Mutational analysis of a minibinder against a nanohaloarchaeal DUF460 protein

An arginine projecting from a helix, beside a patch of valine, tyrosine, proline and leucine, distinguished the site examined on the target, a DUF460 domain-containing protein from unclassified Candidatus Nanohaloarchaea. All structures and binding effects described here were computed and would require experiments to confirm them.

Target sequence: MNEKPLIIGIDPGNTSAVAALNLNGETEFLISRKEFSHHEIIRIIVENGYPLVIAADREEIPSTVNKIASSLGAKKFTPENDLSRRRKDKLGKGDNSHEKDAYASALHAYKSLSKQIRKINSRAETDSEKLDVARKHLLKT

Starting minibinder, 67 residues: MDEEMRRLAKRIYEEEGPRRVAEVIMELGLDESELEEVLEDLTEYEQTRVKLGVMDLAKERARRARQ

In silico complex, binder last:
Amino acid sequence: MNEKPLIIGIDPGNTSAVAALNLNGETEFLISRKEFSHHEIIRIIVENGYPLVIAADREEIPSTVNKIASSLGAKKFTPENDLSRRRKDKLGKGDNSHEKDAYASALHAYKSLSKQIRKINSRAETDSEKLDVARKHLLKT
Amino acid sequence: MDEEMRRLAKRIYEEEGPRRVAEVIMELGLDESELEEVLEDLTEYEQTRVKLGVMDLAKERARRARQ
């Protein structure tokens, strides 16, 4: 079972993209597909790790992203205000605009949660231990 | 569905993983309501992993039946 803690960004649409960062801010995967079903998105996420956080780039979470996060028990992260195009251009990475927006969502969440992430990293070494710390300090509060 | 079945599902998940739980569910022929009850003590993540396994097994059985 892959327990690698992940911070996920999802850009939904006719073409959807999914970005995954580990707790060191490193990219685990970045992928986009036309007609990317939520079941396919869930499958690729769980095959690569444990989604602690699922993020979007808008203050009001898109319905698809909300459903995926709920089905995985992930913390939902949205910015206080929609991420501007300029902010997404600065943060984004990927082969197309969808991947860049998904990546920007994940990276913004990573930076916004940096205090909690440092706490997890300082208190745990293994993925399993990190998940235990995250349940106490990130997911339940 | 009784508490013993919920504990068994959790134990199988921990020892053998979600695919094995899905196999047991399919062998028992549980309906949607019974599935939800048996998985109740698992986290949302764990329940989703099992349900994906059930979907995979159901598709495999349907494919075999057409052969």

The binder engaged the site mainly through helix 4. Its E44 lay against target G73, Y45 against V46, Y50, P51 and L72, and R49 against V46. Binder T48 touched target L72 and hydrogen-bonded to the S71 backbone. Further along, binder M55 met target H39, while L52 rested on the arginine, R43, and D56 formed a salt bridge with it. Binder Y13 (helix 1) and P18 (helix 2) touched target M1. Each mutant of the binder was made from and compared with the current lead, initially this design.

T43S/Y45I/D56Y was predicted to be severely damaging, and no reliable complex was modelled. Binder loop residue T43 had no stable contact to lose. More plausibly, isoleucine could not cover the patch beneath the Y45 ring, or the lost charge pairing with target R43 was costly.

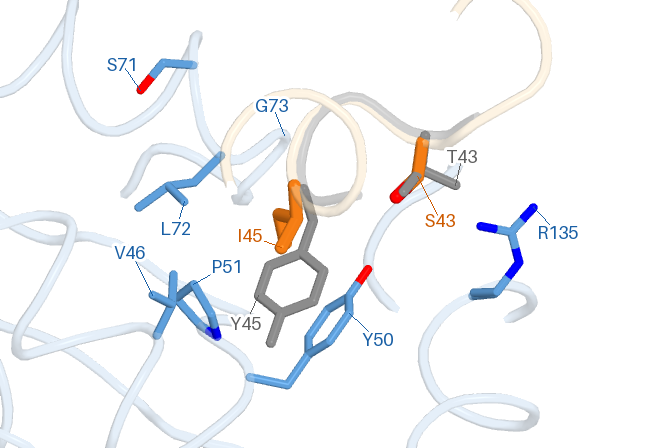
Y45I and T43S, overlaid on the earlier pose near target V46, Y50, P51 and L72, with old side chains in gray, new ones in orange and target residues in blue. Each close-up shows one of several predicted models, with close polar atoms joined by dashes; some don't hold up in repeat predictions, and the text doesn't count them.

S33E/T48S was predicted to be damaging. Binder S33, in helix 3, had no lasting contact, whereas T48 had engaged target S71 and L72. Serine retains threonine's hydroxyl and lacks only its methyl group, and with the mutant's placement uncertain, the contacts did not establish a cause.

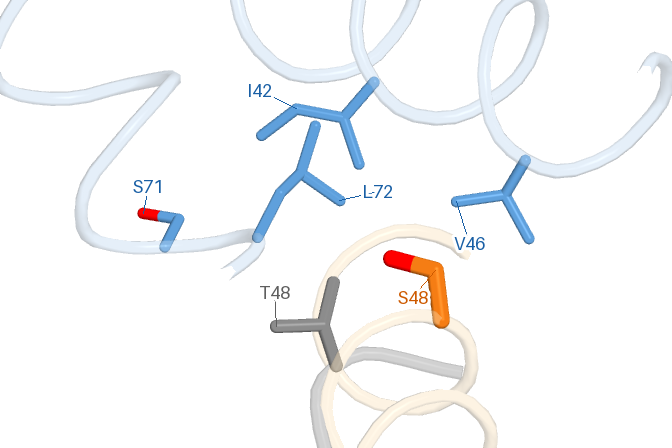
T48S beside target I42, V46, S71 and L72.

For T43W/Y45I/L52F, the prediction was severely damaging, with no dependable binding mode. The aromatic ring at binder position 45 was again removed, while bulk was added in the loop and against target R43. Any of these changes could have disturbed the fit.

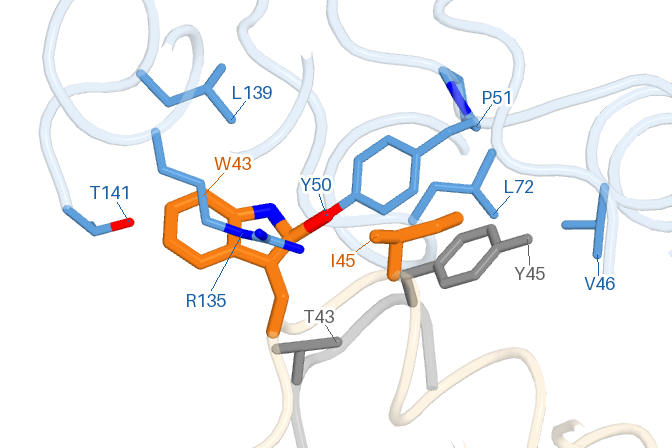
Y45I and T43W with target V46, Y50, P51, L72 and R135.

E44W/T48N/D56N was also predicted to be strongly damaging and gave no trustworthy complex. Tryptophan may have crowded target G73, and asparagine may have been poorly shaped to bond with the S71 backbone. D56N preserved size but removed the charge that had complemented target R43.

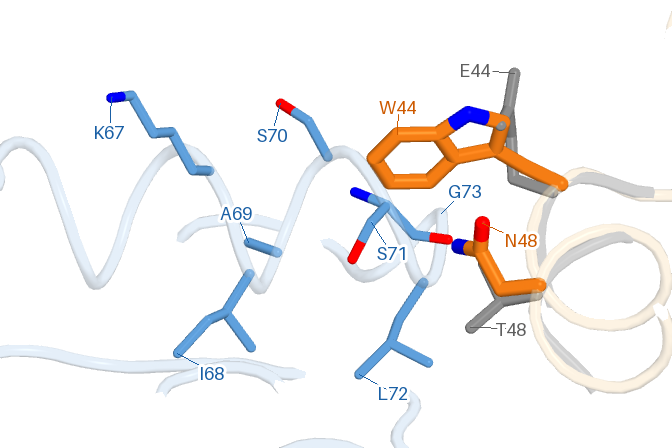
E44W and T48N, superimposed on the earlier pose beside target S70, S71, L72 and G73.

Y13R/R49W had a damaging predicted effect and left the binder's position unresolved. Binder Y13 had touched target M1, and R49 had lain on V46. A rigid indole might have fitted there less readily than a flexible chain, although the new charge in helix 1 could also have contributed.

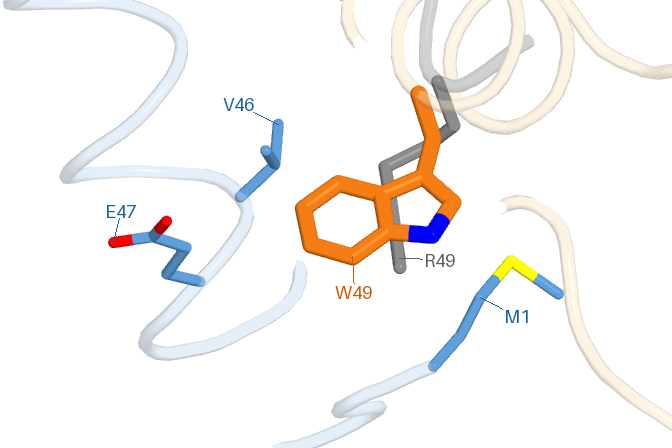
R49W near target M1, V46 and E47.

E44Q/Y45R/L52F was computed to be severely damaging. No convincing interface emerged, but Y45R put a charge where a ring had covered largely nonpolar target residues, a likely penalty. Its effect could not be separated from the changes facing target G73 and R43.

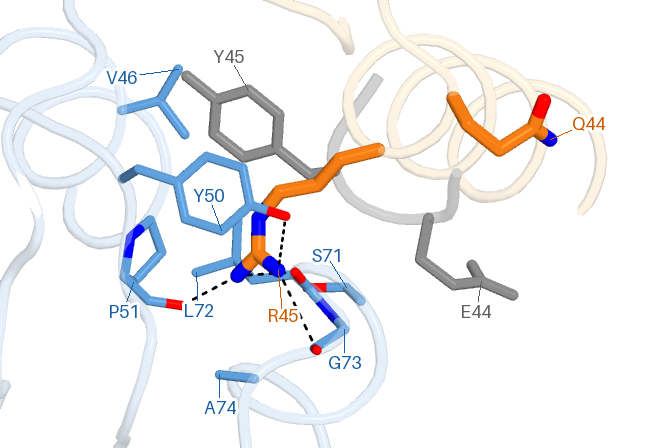
Y45R and E44Q with target V46, Y50, P51, L72 and G73.

E44P/E46D/R49K was predicted to be advantageous and became the current lead. Binder P44 touched target L72 as well as G73, and K49 exchanged packing on V46 for a salt bridge with target E3. Binder position 46 made no stable contact before or after. The unchanged Y45 gained contact with target E3 and a hydrogen bond to the G49 backbone. Proline often suits a helix's first turn and may have steadied helix 4, but no mutation was tested alone.

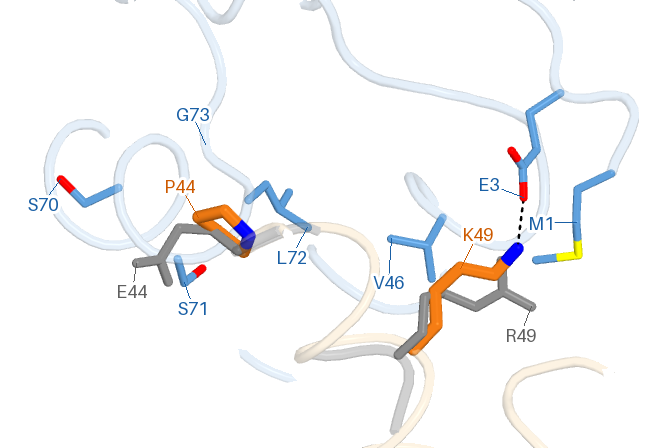
E44P and R49K with target E3, V46, L72 and G73.

Y13Q/P44D/L52V/D56N was predicted to be highly damaging, and the binder could not be placed reliably. Both partners of target R43 were altered, with binder L52 shortened and D56 neutralized. Replacing the proline against target L72 and G73, or the tyrosine against M1, may have added to the cost.

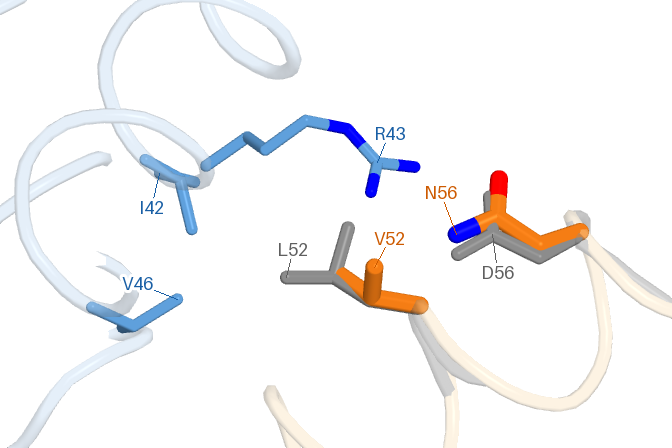
L52V and D56N, overlaid on the earlier pose near target I42, R43 and V46.

The prediction for L30Y/S33E/D41L/T48S was advantageous, and all four mutations were carried forward. Binder S48 kept the hydrogen bond to the target S71 backbone but lost threonine's contact with L72. The other three positions made no persistent contact in either design, so the contacts did not explain the gain. Because S33E/T48S had been unfavorable earlier, its effect apparently depended on context or was outweighed by the two loop mutations.

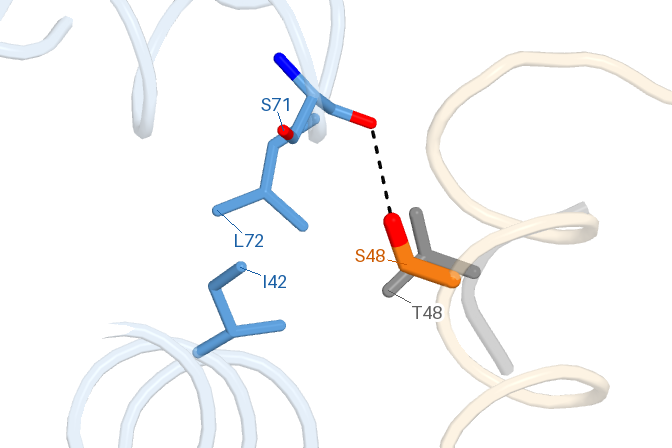
T48S next to target I42, S71 and L72.

Y45F/K49N/M55L was predicted to be severely damaging, yielding no credible complex. Phenylalanine retained the ring but lacked the hydroxyl that presumably bonded to the target G49 backbone. Asparagine could not reproduce lysine's salt bridge with target E3, and leucine changed the shape presented to H39.

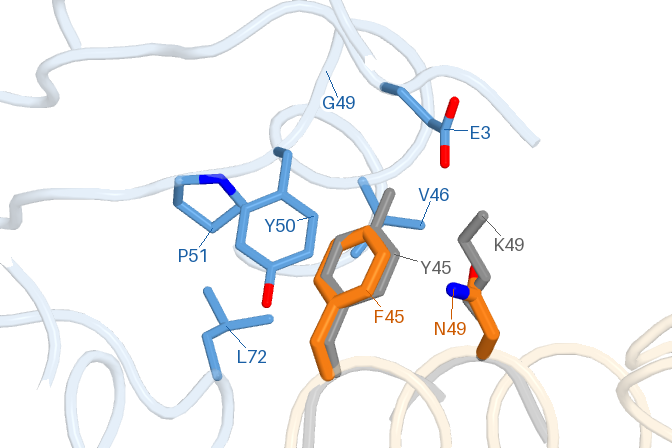
Y45F and K49N with target E3, V46, G49, Y50 and P51.

T43P/L57V was computed to be advantageous and gave the next current lead. Neither binder position made steady contact before or after, so any benefit was probably indirect, perhaps through stiffening of the loop before helix 4 or altered packing within the binder. In this model, binder K49 still lay on target V46 but no longer paired with E3.

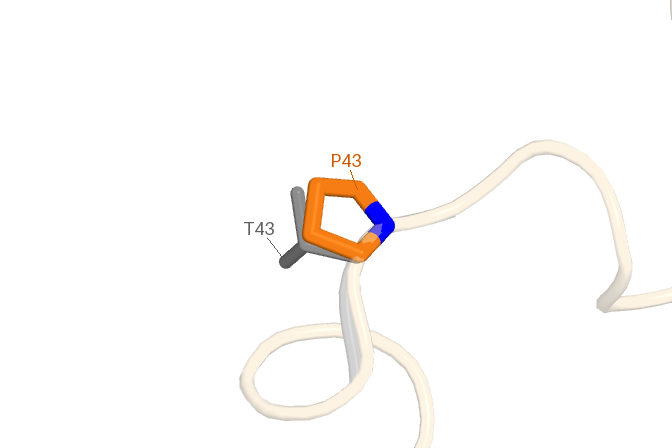
T43P, with no target residue near enough to be drawn.

A strongly damaging effect was predicted for Y45H/S48G/K49R/L52I, whose bound arrangement was uncertain. Histidine offered a smaller ring to target V46, Y50 and P51, while glycine removed the hydroxyl beside S71 and may have loosened the helix. The other mutations reshaped side chains resting on target V46, I42 and R43.

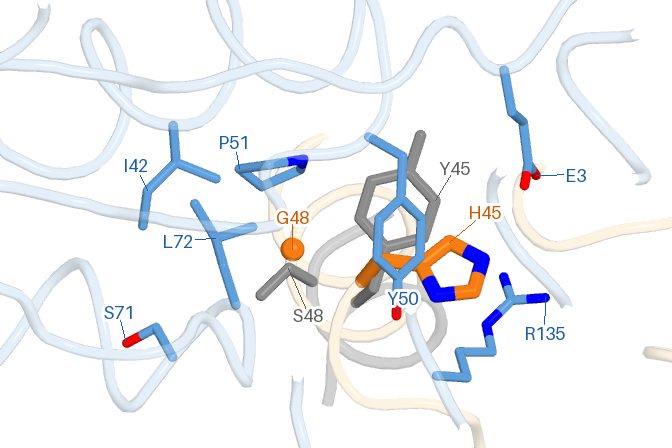
Y45H and S48G, placed on the earlier pose near target Y50, P51, S71 and L72.

P44I/Y45P was predicted to be severely damaging, with no well-defined interface. Shifting proline along by one residue changed the group facing target L72 and G73 and eliminated the tyrosine side chain, whose broad packing proline was unlikely to replace.

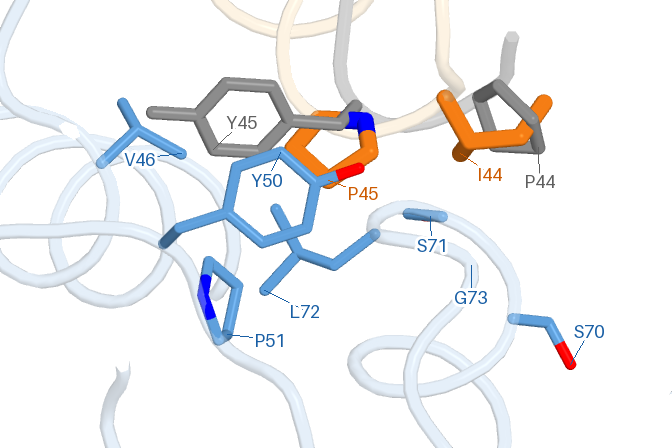
Y45P and P44I with target V46, Y50, P51, L72 and G73.

S48Y/K49I/L52D was likewise highly damaging in the prediction and lacked a reliable bound model. Tyrosine may have been too large for the close approach to target S71, and isoleucine put a branched chain against V46. Aspartate might have attracted target R43, but sacrificed leucine's nonpolar packing on that residue and I42.

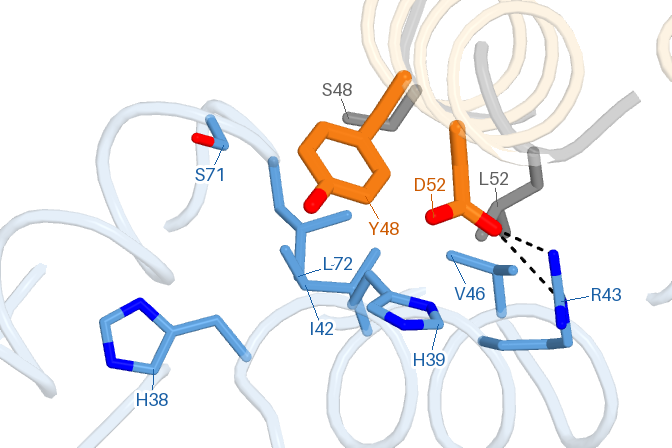
S48Y and L52D among target H39, I42, R43, S71 and L72.

P44E/K49R/M55V/A62I was predicted to be severely damaging, and its docking was unresolved. It restored the starting residues at binder positions 44 and 49, giving up proline's packing on target L72, and valine may have been too short to reach H39. Binder A62 had made no stable contact.

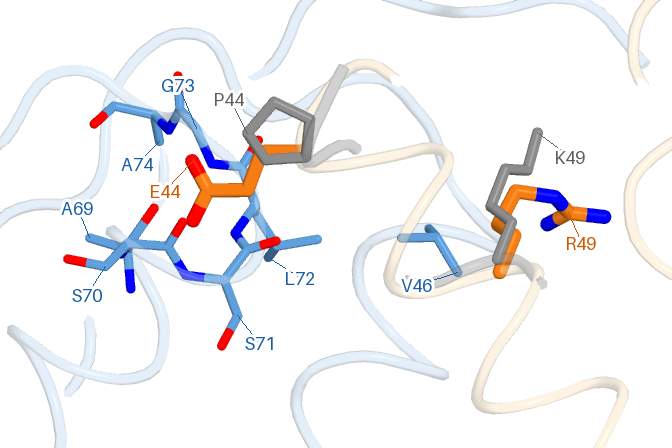
P44E and K49R, superimposed on the earlier pose beside target V46, L72 and G73.

For P44I/Y45P/D56E, the computed effect was severely damaging, again without a dependable complex. Glutamate kept the charge facing target R43 on a longer chain. Since P44I/Y45P was already strongly unfavorable, this mutant revealed little about D56E itself.

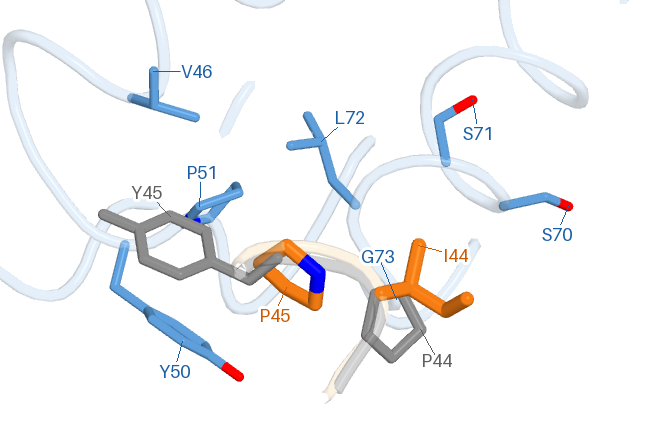
Y45P and P44I, overlaid on the earlier pose near target V46, Y50, P51 and G73.

The best design overall was the lead obtained with T43P/L57V, which carried L30Y/S33E/D41L/T43P/E44P/E46D/T48S/R49K/L57V. It was predicted to be far better than the starting design, and its interface was modelled with confidence.

Final sequence: MDEEMRRLAKRIYEEEGPRRVAEVIMELGYDEEELEEVLELLPPYDQSKVKLGVMDVAKERARRARQ

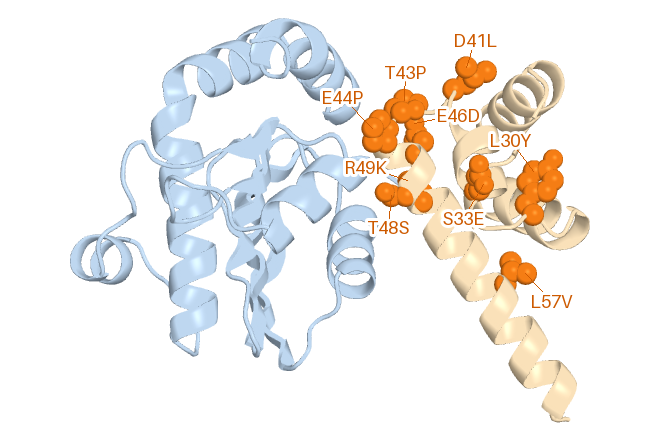
The final complex, with the target in pale blue, the binder in pale orange and side chains differing from the start as orange spheres.

Taken together, the predictions favored an interface carried by binder helix 4. They favored proline at 44 against target L72 and G73; tyrosine at 45, covering V46, Y50 and P51 and bonding to the G49 backbone; a small hydroxyl-bearing residue at 48 for the S71 backbone; and lysine at 49 over V46. Further along, they favored leucine at 52 on target I42 and R43, methionine at 55 on H39, and aspartate at 56 to pair with R43. Binder D46 lay near the like charge of target E3, so its retention was no evidence that an acid was preferred there.

The predictions argued against replacing binder Y45, L52, M55 or D56, and against glycine or larger side chains at 48. Every such mutant fared much worse, although each carried several mutations and none established an individual requirement. The favored designs preserved these four residues and varied the start of helix 4 and positions outside the interface.